# Reading a nanobody's interface with LrpC

Target, the HTH-type transcriptional regulator LrpC from Alphaproteobacteria: MSELARLVGMSAPSVSERVRRLEGAGVIRGFTVDVDTRAIGYQIRAMVRIRPLPGKLHLVGRLIQERPEFVECDKITGDDPFLARLVVHTIEQMDDVLEALSEHAVTSTAVIKGTSVKRRLPPL

Starting binder, a nanobody: QVQLVESGGGLVQPGGSLRLSCAASGITGDIRGMGWYRQAPGKQRELVARSLVGGKLRYADSVKGRFTISRDNDKSTVYLQMNSLKPEDTAVYYCNIAWLYSEELRYDNSWGQGTQVTVSS

Folding the sequences together gives this model.
Amino acid sequence: MSELARLVGMSAPSVSERVRRLEGAGVIRGFTVDVDTRAIGYQIRAMVRIRPLPGKLHLVGRLIQERPEFVECDKITGDDPFLARLVVHTIEQMDDVLEALSEHAVTSTAVIKGTSVKRRLPPL
Amino acid sequence: QVQLVESGGGLVQPGGSLRLSCAASGITGDIRGMGWYRQAPGKQRELVARSLVGGKLRYADSVKGRFTISRDNDKSTVYLQMNSLKPEDTAVYYCNIAWLYSEELRYDNSWGQGTQVTVSS
Repeated sequence: MSELARLVGMSAPSVSERVRRLEGAGVIRGFTVDVDTRAIGYQIRAMVRIRPLPGKLHLVGRLIQERPEFVECDKITGDDPFLARLVVHTIEQMDDVLEALSEHAVTSTAVIKGTSVKRRLPPL
Repeated sequence: QVQLVESGGGLVQPGGSLRLSCAASGITGDIRGMGWYRQAPGKQRELVARSLVGGKLRYADSVKGRFTISRDNDKSTVYLQMNSLKPEDTAVYYCNIAWLYSEELRYDNSWGQGTQVTVSS
């Protein structure tokens, strides 16, 4: 808070009150840390497109939720209802995760080579 | 383009045998898993047999001792030897292969179109 107060030209108590107000209004939803997952041993990041077989939509959704290797998953329009981000240590770990899904879905997985734009807010 | 061609299905009497083949073409990377699933009318597709990297084999309990999965490493082909066939084995049998494209670092799976196996007198 003190560094933020200096950058915006306000006292630390005033900044703290404004942050609390934004949280109370639901504008600020939380605080987190930005961790380099490669530094903690996760050498592989991938995007997974997932199309459940007929009658398997709920099961596949649950399998994705149960696997901590999936760090994000969105439902999207088009032929592949799930788009997920997978973070694993090794190819062998990727085998295990994808084999569990492959029995119930068609999957296509692309390894992330790099990040051109880090997550950020849209123009306000 | 990866293509999976299944063959070896047909009509057989109870107690008979069939051998299914699934030939994959267009794979330019490492095969990570190969196997067979089946779907009877009105039922969900279920595992029959699967061969994974590291030599791990998986069989459905209902086929253990009667069915044997094998693979020809040189030809990207998986086989299912089905012995002592029963009417309950009647289904469309589908091949599924998972692979990792080495150049693109893509990990995909694909399904064949299926081959009908009918066991009846």

The site centres on a target helix spanning I91 to S102, with acidic D95 and E99, and a strand from A105 to V111. Each chain is numbered sequentially, without an antibody numbering scheme.

All structures and outcomes here are computed predictions rather than measurements. Each variant makes swaps in the working design, the best binder so far.

## CDR1 and CDR3 against the helix and strand

Q: How do R32→G and Y107→F alter recognition of the target?

A: Predicted recognition worsens greatly. Binder R32 forms a salt bridge with target D95, to which binder Y107 also hydrogen-bonds. Removing both the charge and the hydroxyl may leave D95 without partners, though the variant has no reliable pose to show this.

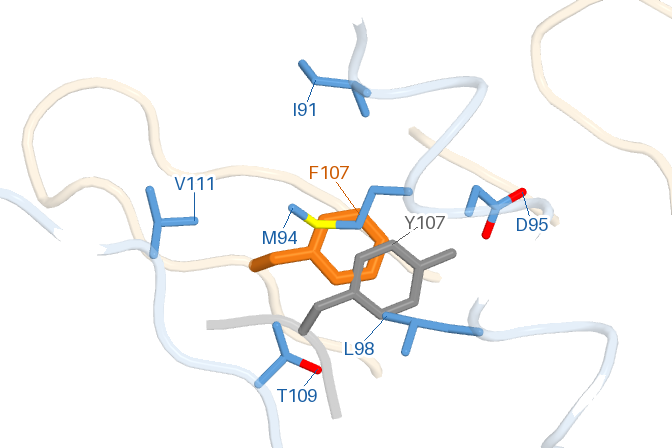
Y107→F near target M94, D95 and L98, with the old side chain gray, the new one orange and target residues blue. Here and below, any dashes link polar atoms that lie close in one sampled model; the text follows the consensus of the predictions, so the two can differ.

Q: Is the A98→Y variant expected to keep, gain or lose binding?

A: It is likely to lose binding. Binder A98 only grazes target E99. The variant cannot be placed confidently, but tyrosine may be too large for this space.

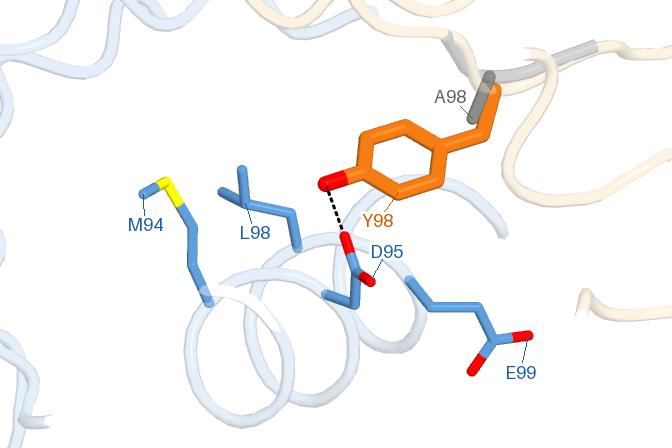
A98→Y near target D95, L98 and E99.

Q: Does A98→F outperform the working design?

A: No, it is predicted to underperform, again with an uncertain pose. Both rings fare worse than alanine, suggesting that bulk is the problem, with or without a hydroxyl.

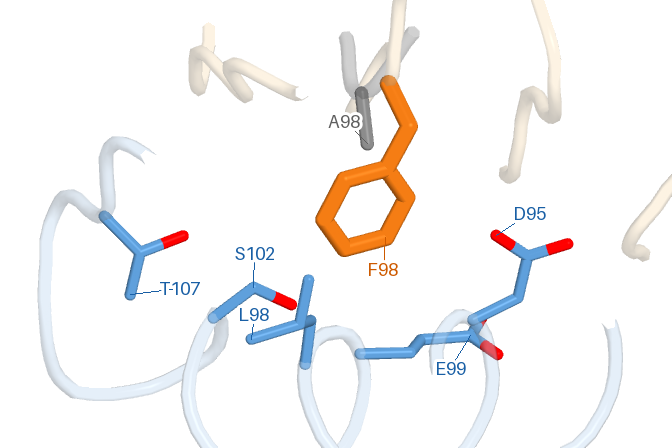
A98→F near target L98, E99 and S102.

Q: Do L105→P and Y107→H make a better or a worse binder?

A: A worse one, by prediction. Binder L105 and Y107 pair their backbones with target V111 and T109. Proline lacks a backbone NH, and histidine offers less hydrophobic surface to target M94 and L98. Either could hurt, and no dependable pose emerges.

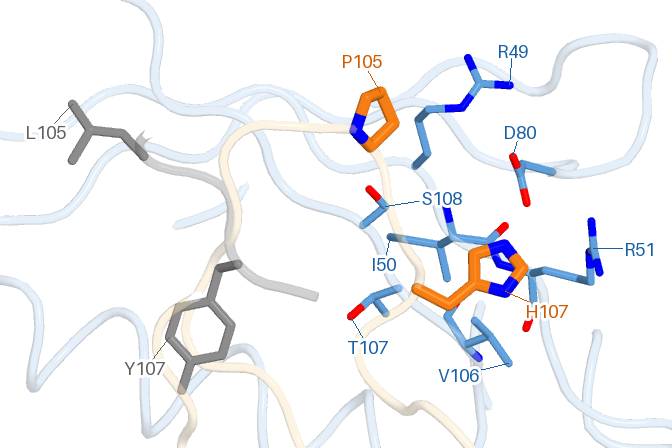
L105→P and Y107→H laid onto the earlier pose, with target V106, T107 and S108.

Q: How does G33→I alter recognition?

A: Predicted recognition improves, and this becomes the working design. Glycine hardly reaches target E99, whereas isoleucine rests against it, plausibly filling a gap. Binder R50 also gains packing with target E99 and a salt bridge to target E103, while some hydrogen bonds along the strand shift or disappear.

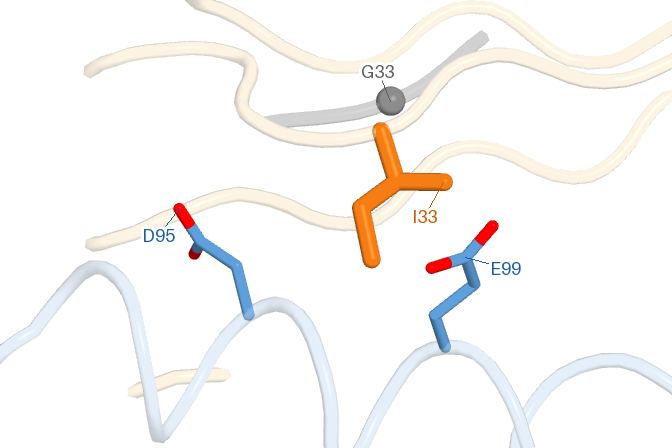
G33→I near target D95 and E99.

## The strand pairing and its neighbours

Q: Should we expect N109→L to keep, gain or lose binding?

A: It is predicted to lose heavily. Binder N109 hydrogen-bonds to the backbone of target A105 and T107, which a leucine side chain cannot do. That may explain the loss in this design, although the new arrangement is uncertain.

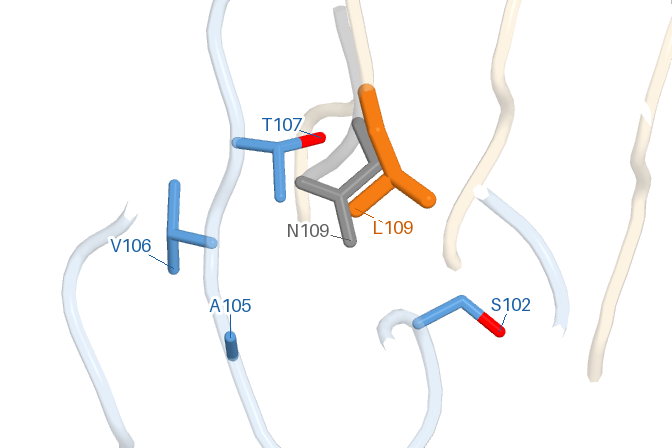
N109→L near target A105, V106 and T107.

Q: Does L52→K with Y107→F outperform the working design?

A: No, it is expected to underperform, and its placement is unclear. Lysine replaces a leucine lying against target E99, while phenylalanine lacks the hydroxyl that can bond to target D95. Neither swap can be blamed alone.

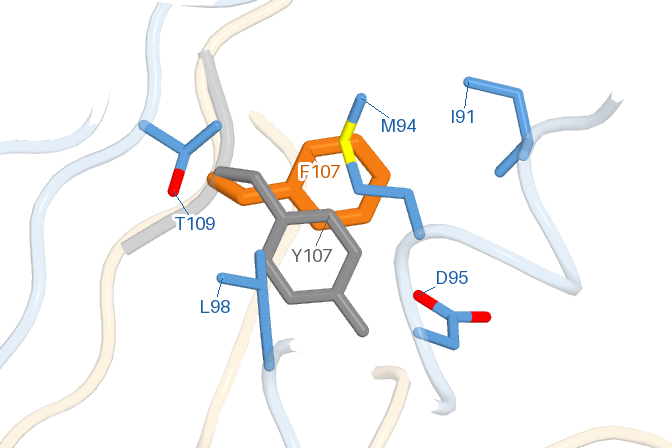
Y107→F near target M94, D95 and T109.

Q: Could you assess whether D108→E makes a better or a worse binder?

A: A worse binder is predicted. Binder D108 touches and hydrogen-bonds to target S108. Glutamate keeps the charge but adds a carbon, so reach may matter, though no trustworthy pose confirms it.

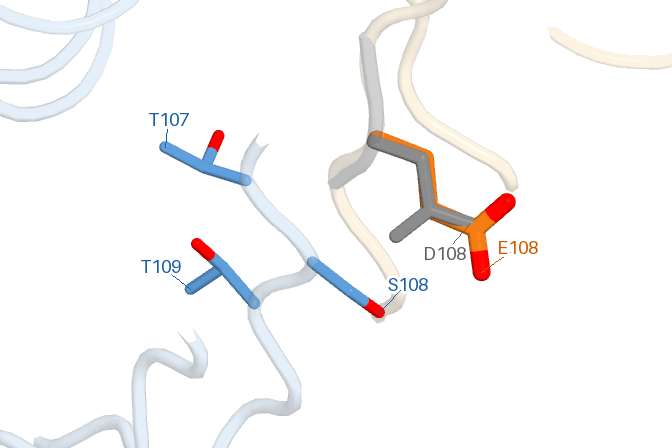
D108→E near target T107, S108 and T109.

Q: What does D108→H do to recognition?

A: Predicted recognition worsens sharply, leaving the pose in doubt. A larger, mostly neutral ring probably cannot reproduce aspartate's fit against target S108.

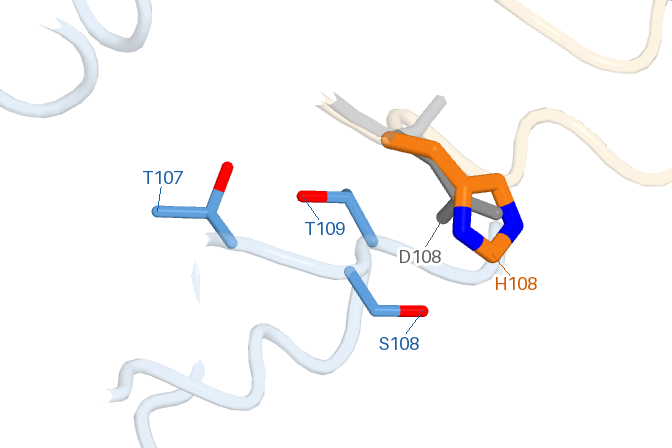
D108→H laid onto the earlier pose, near target T107, S108 and T109.

Q: Is Y107→N with N109→Y expected to keep, gain or lose binding?

A: A large loss is expected, with no convincing placement. Binder position 107 gives up the ring that lies against target M94 and L98, while binder position 109 trades a compact hydrogen-bonding amide for bulk. Both may contribute.

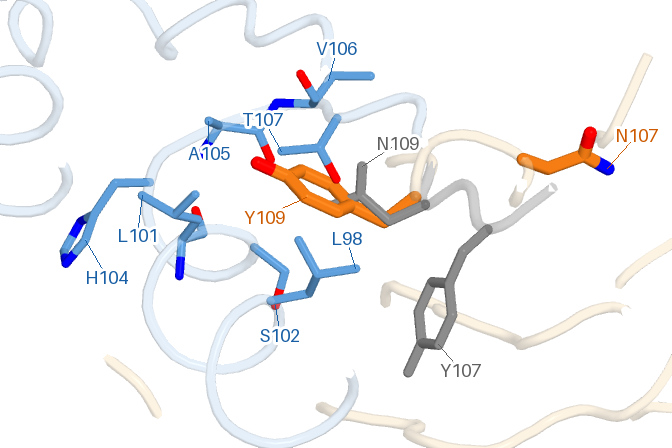
Y107→N and N109→Y laid onto the earlier pose, with target L98, S102 and V106.

Q: Does D108→Y outperform the working design?

A: No, it falls far behind in predicted binding, and its contacts are unresolved. Glutamate, histidine and tyrosine all lose to aspartate, suggesting that the space beside target S108 suits a short side chain.

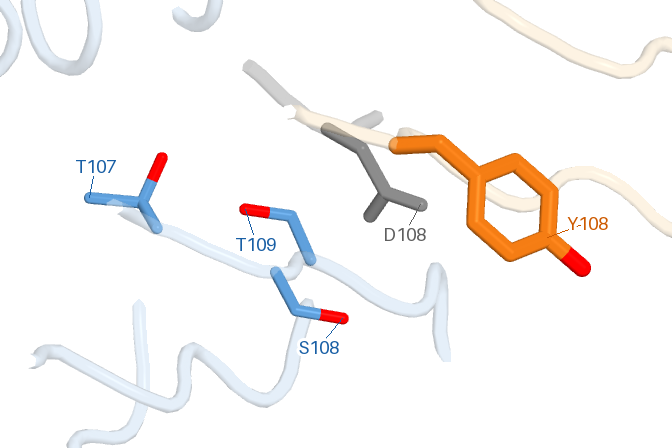
D108→Y near target T107, S108 and T109.

## Around the acidic helix and along CDR3

Q: Would R32→E with N96→Q give a better or a worse binder?

A: A far worse one, as modelled. Glutamate replaces the salt bridge to target D95 with a likely repulsion. Binder N96 only brushes target S102, but without a reliable pose or a separate variant, its share is unknown.

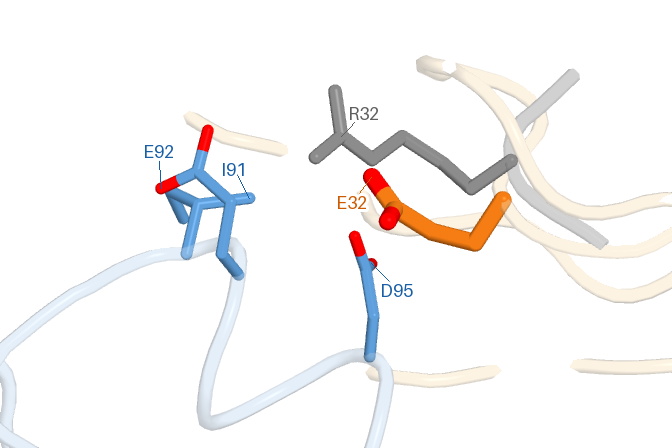
R32→E laid onto the earlier pose, near target I91, E92 and D95.

Q: How do L52→V and N109→L alter recognition?

A: Predicted recognition improves, and both swaps carry forward. Binder V52 touches target D95 as well as E99. Binder L109 gives up asparagine's side-chain hydrogen bonds but keeps its backbone pairing with target T107 and settles against target S102.

Binder I33 now reaches target L98, and binder N96 and Y107 gain hydrogen bonds to target S102 and T109, respectively. Since N109→L alone does much harm, the smaller valine may allow a seating that accommodates leucine.

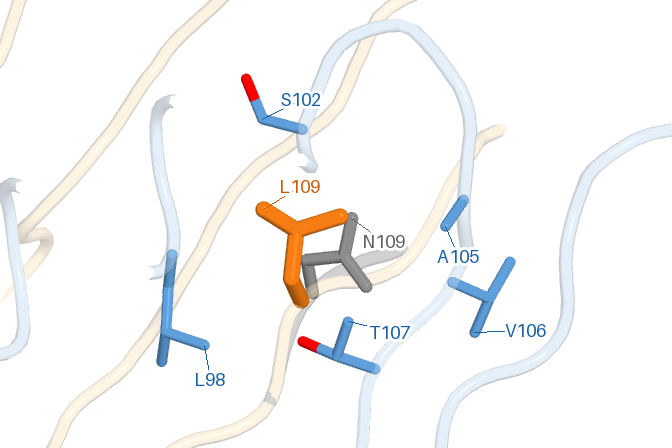
N109→L near target L98, S102 and T107.

Q: Is E103→R likely to keep, gain or lose binding?

A: It is predicted to gain, and joins the working design. Neither residue at binder position 103 contacts the target steadily, so contacts do not explain this. A more positive binder might suit the acidic site at long range.

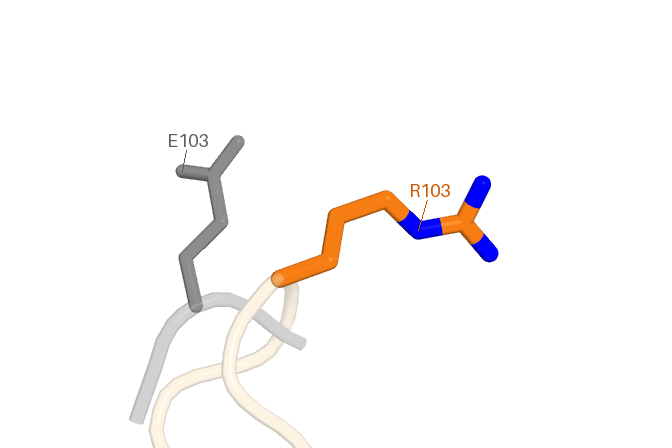
E103→R, with no target residue close enough to draw.

Q: Does the reversal L109→N outperform the working design?

A: No, it is predicted to underperform. Asparagine recovers its bonds to the backbone of target A105 and T107, but the contacts recently gained by binder I33, N96 and Y107 vanish. The preferred residue here apparently depends on the rest of the binder.

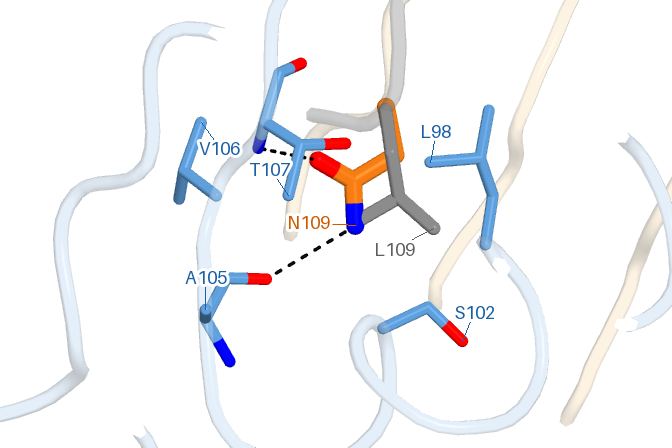
L109→N near target S102, A105 and T107.

Q: Do V53→S and L100→Y make a better or a worse binder?

A: Neither; predicted binding stays comparable, and the swaps are not kept. Binder position 53 still skims target D95, and tyrosine meets target I91 as leucine does. Binder R32 and K56 gain salt bridges to target E92 and D96, while binder D108 loses packing against target S108. These changes may offset each other.

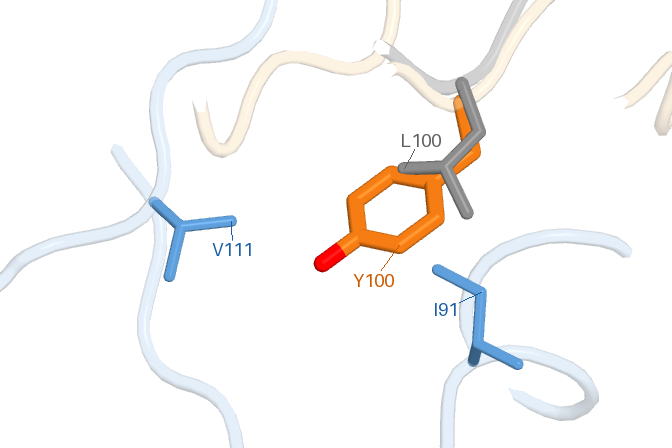
L100→Y near target I91 and V111.

Q: How do R32→F and L105→F change recognition?

A: Predicted recognition worsens greatly, and no clear pose remains. The first swap removes the charge facing target D95. The second puts a rigid ring where leucine fits against target V111 and K113. Either could be responsible.

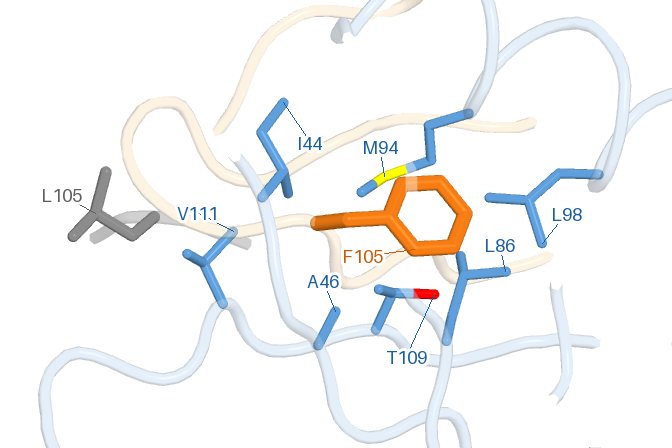
L105→F laid onto the earlier pose, with target M94, T109 and V111.

Q: Should V52→P keep, gain or lose binding?

A: It is expected to lose substantially. Binder V52 lies against target E99. Proline restricts the backbone and may distort CDR2, though the modelled complex is too uncertain to show how.

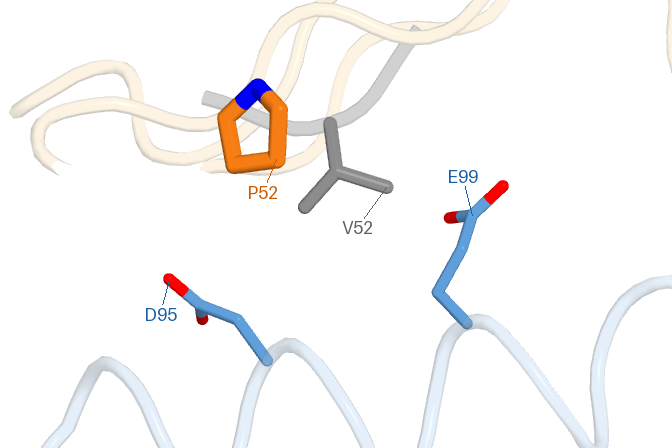
V52→P near target D95 and E99.

## The whole interface

The best design overall: QVQLVESGGGLVQPGGSLRLSCAASGITGDIRIMGWYRQAPGKQRELVARSVVGGKLRYADSVKGRFTISRDNDKSTVYLQMNSLKPEDTAVYYCNIAWLYSRELRYDLSWGQGTQVTVSS

It carries G33→I, L52→V, E103→R and N109→L. Its predicted binding is far better than the starting binder's, with moderate confidence in the modelled interface.

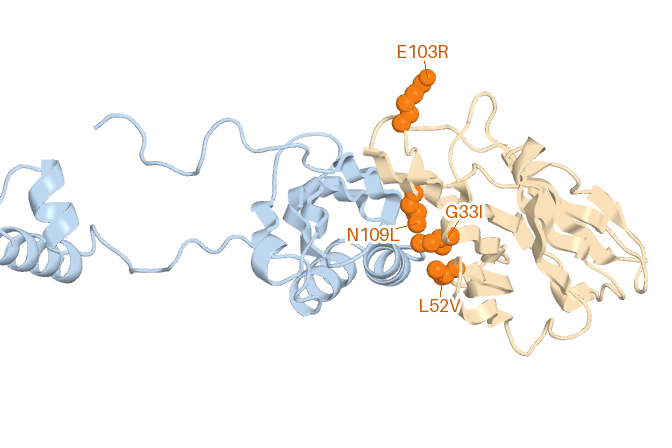
The final complex, with the target pale blue, the binder pale orange and side chains that differ from the start as orange spheres.

Along the target's strand, the predictions favor backbone pairing through binder L105, Y107 and L109, with the short binder D108 bonding to target S108. Binder Y107 also spans to the helix, offering a ring to target M94 and L98 and a hydrogen bond to D95, though it is never swapped alone.

At the helix, they favor positive charge beside aliphatic packing. Binder R32 meets target D95, binder R50 meets target E99 and E103, and binder I33 and V52 lie against target E99. Arginine is preferred to glutamate at binder position 103 despite making no steady contact.

In the binder, the predictions argue against aromatic rings at 98, larger side chains at 108, proline at 52, and leucine at 109 while 52 is still leucine. Every paired swap that removes R32, L105 or Y107 also fares worse, so those residues are safest kept.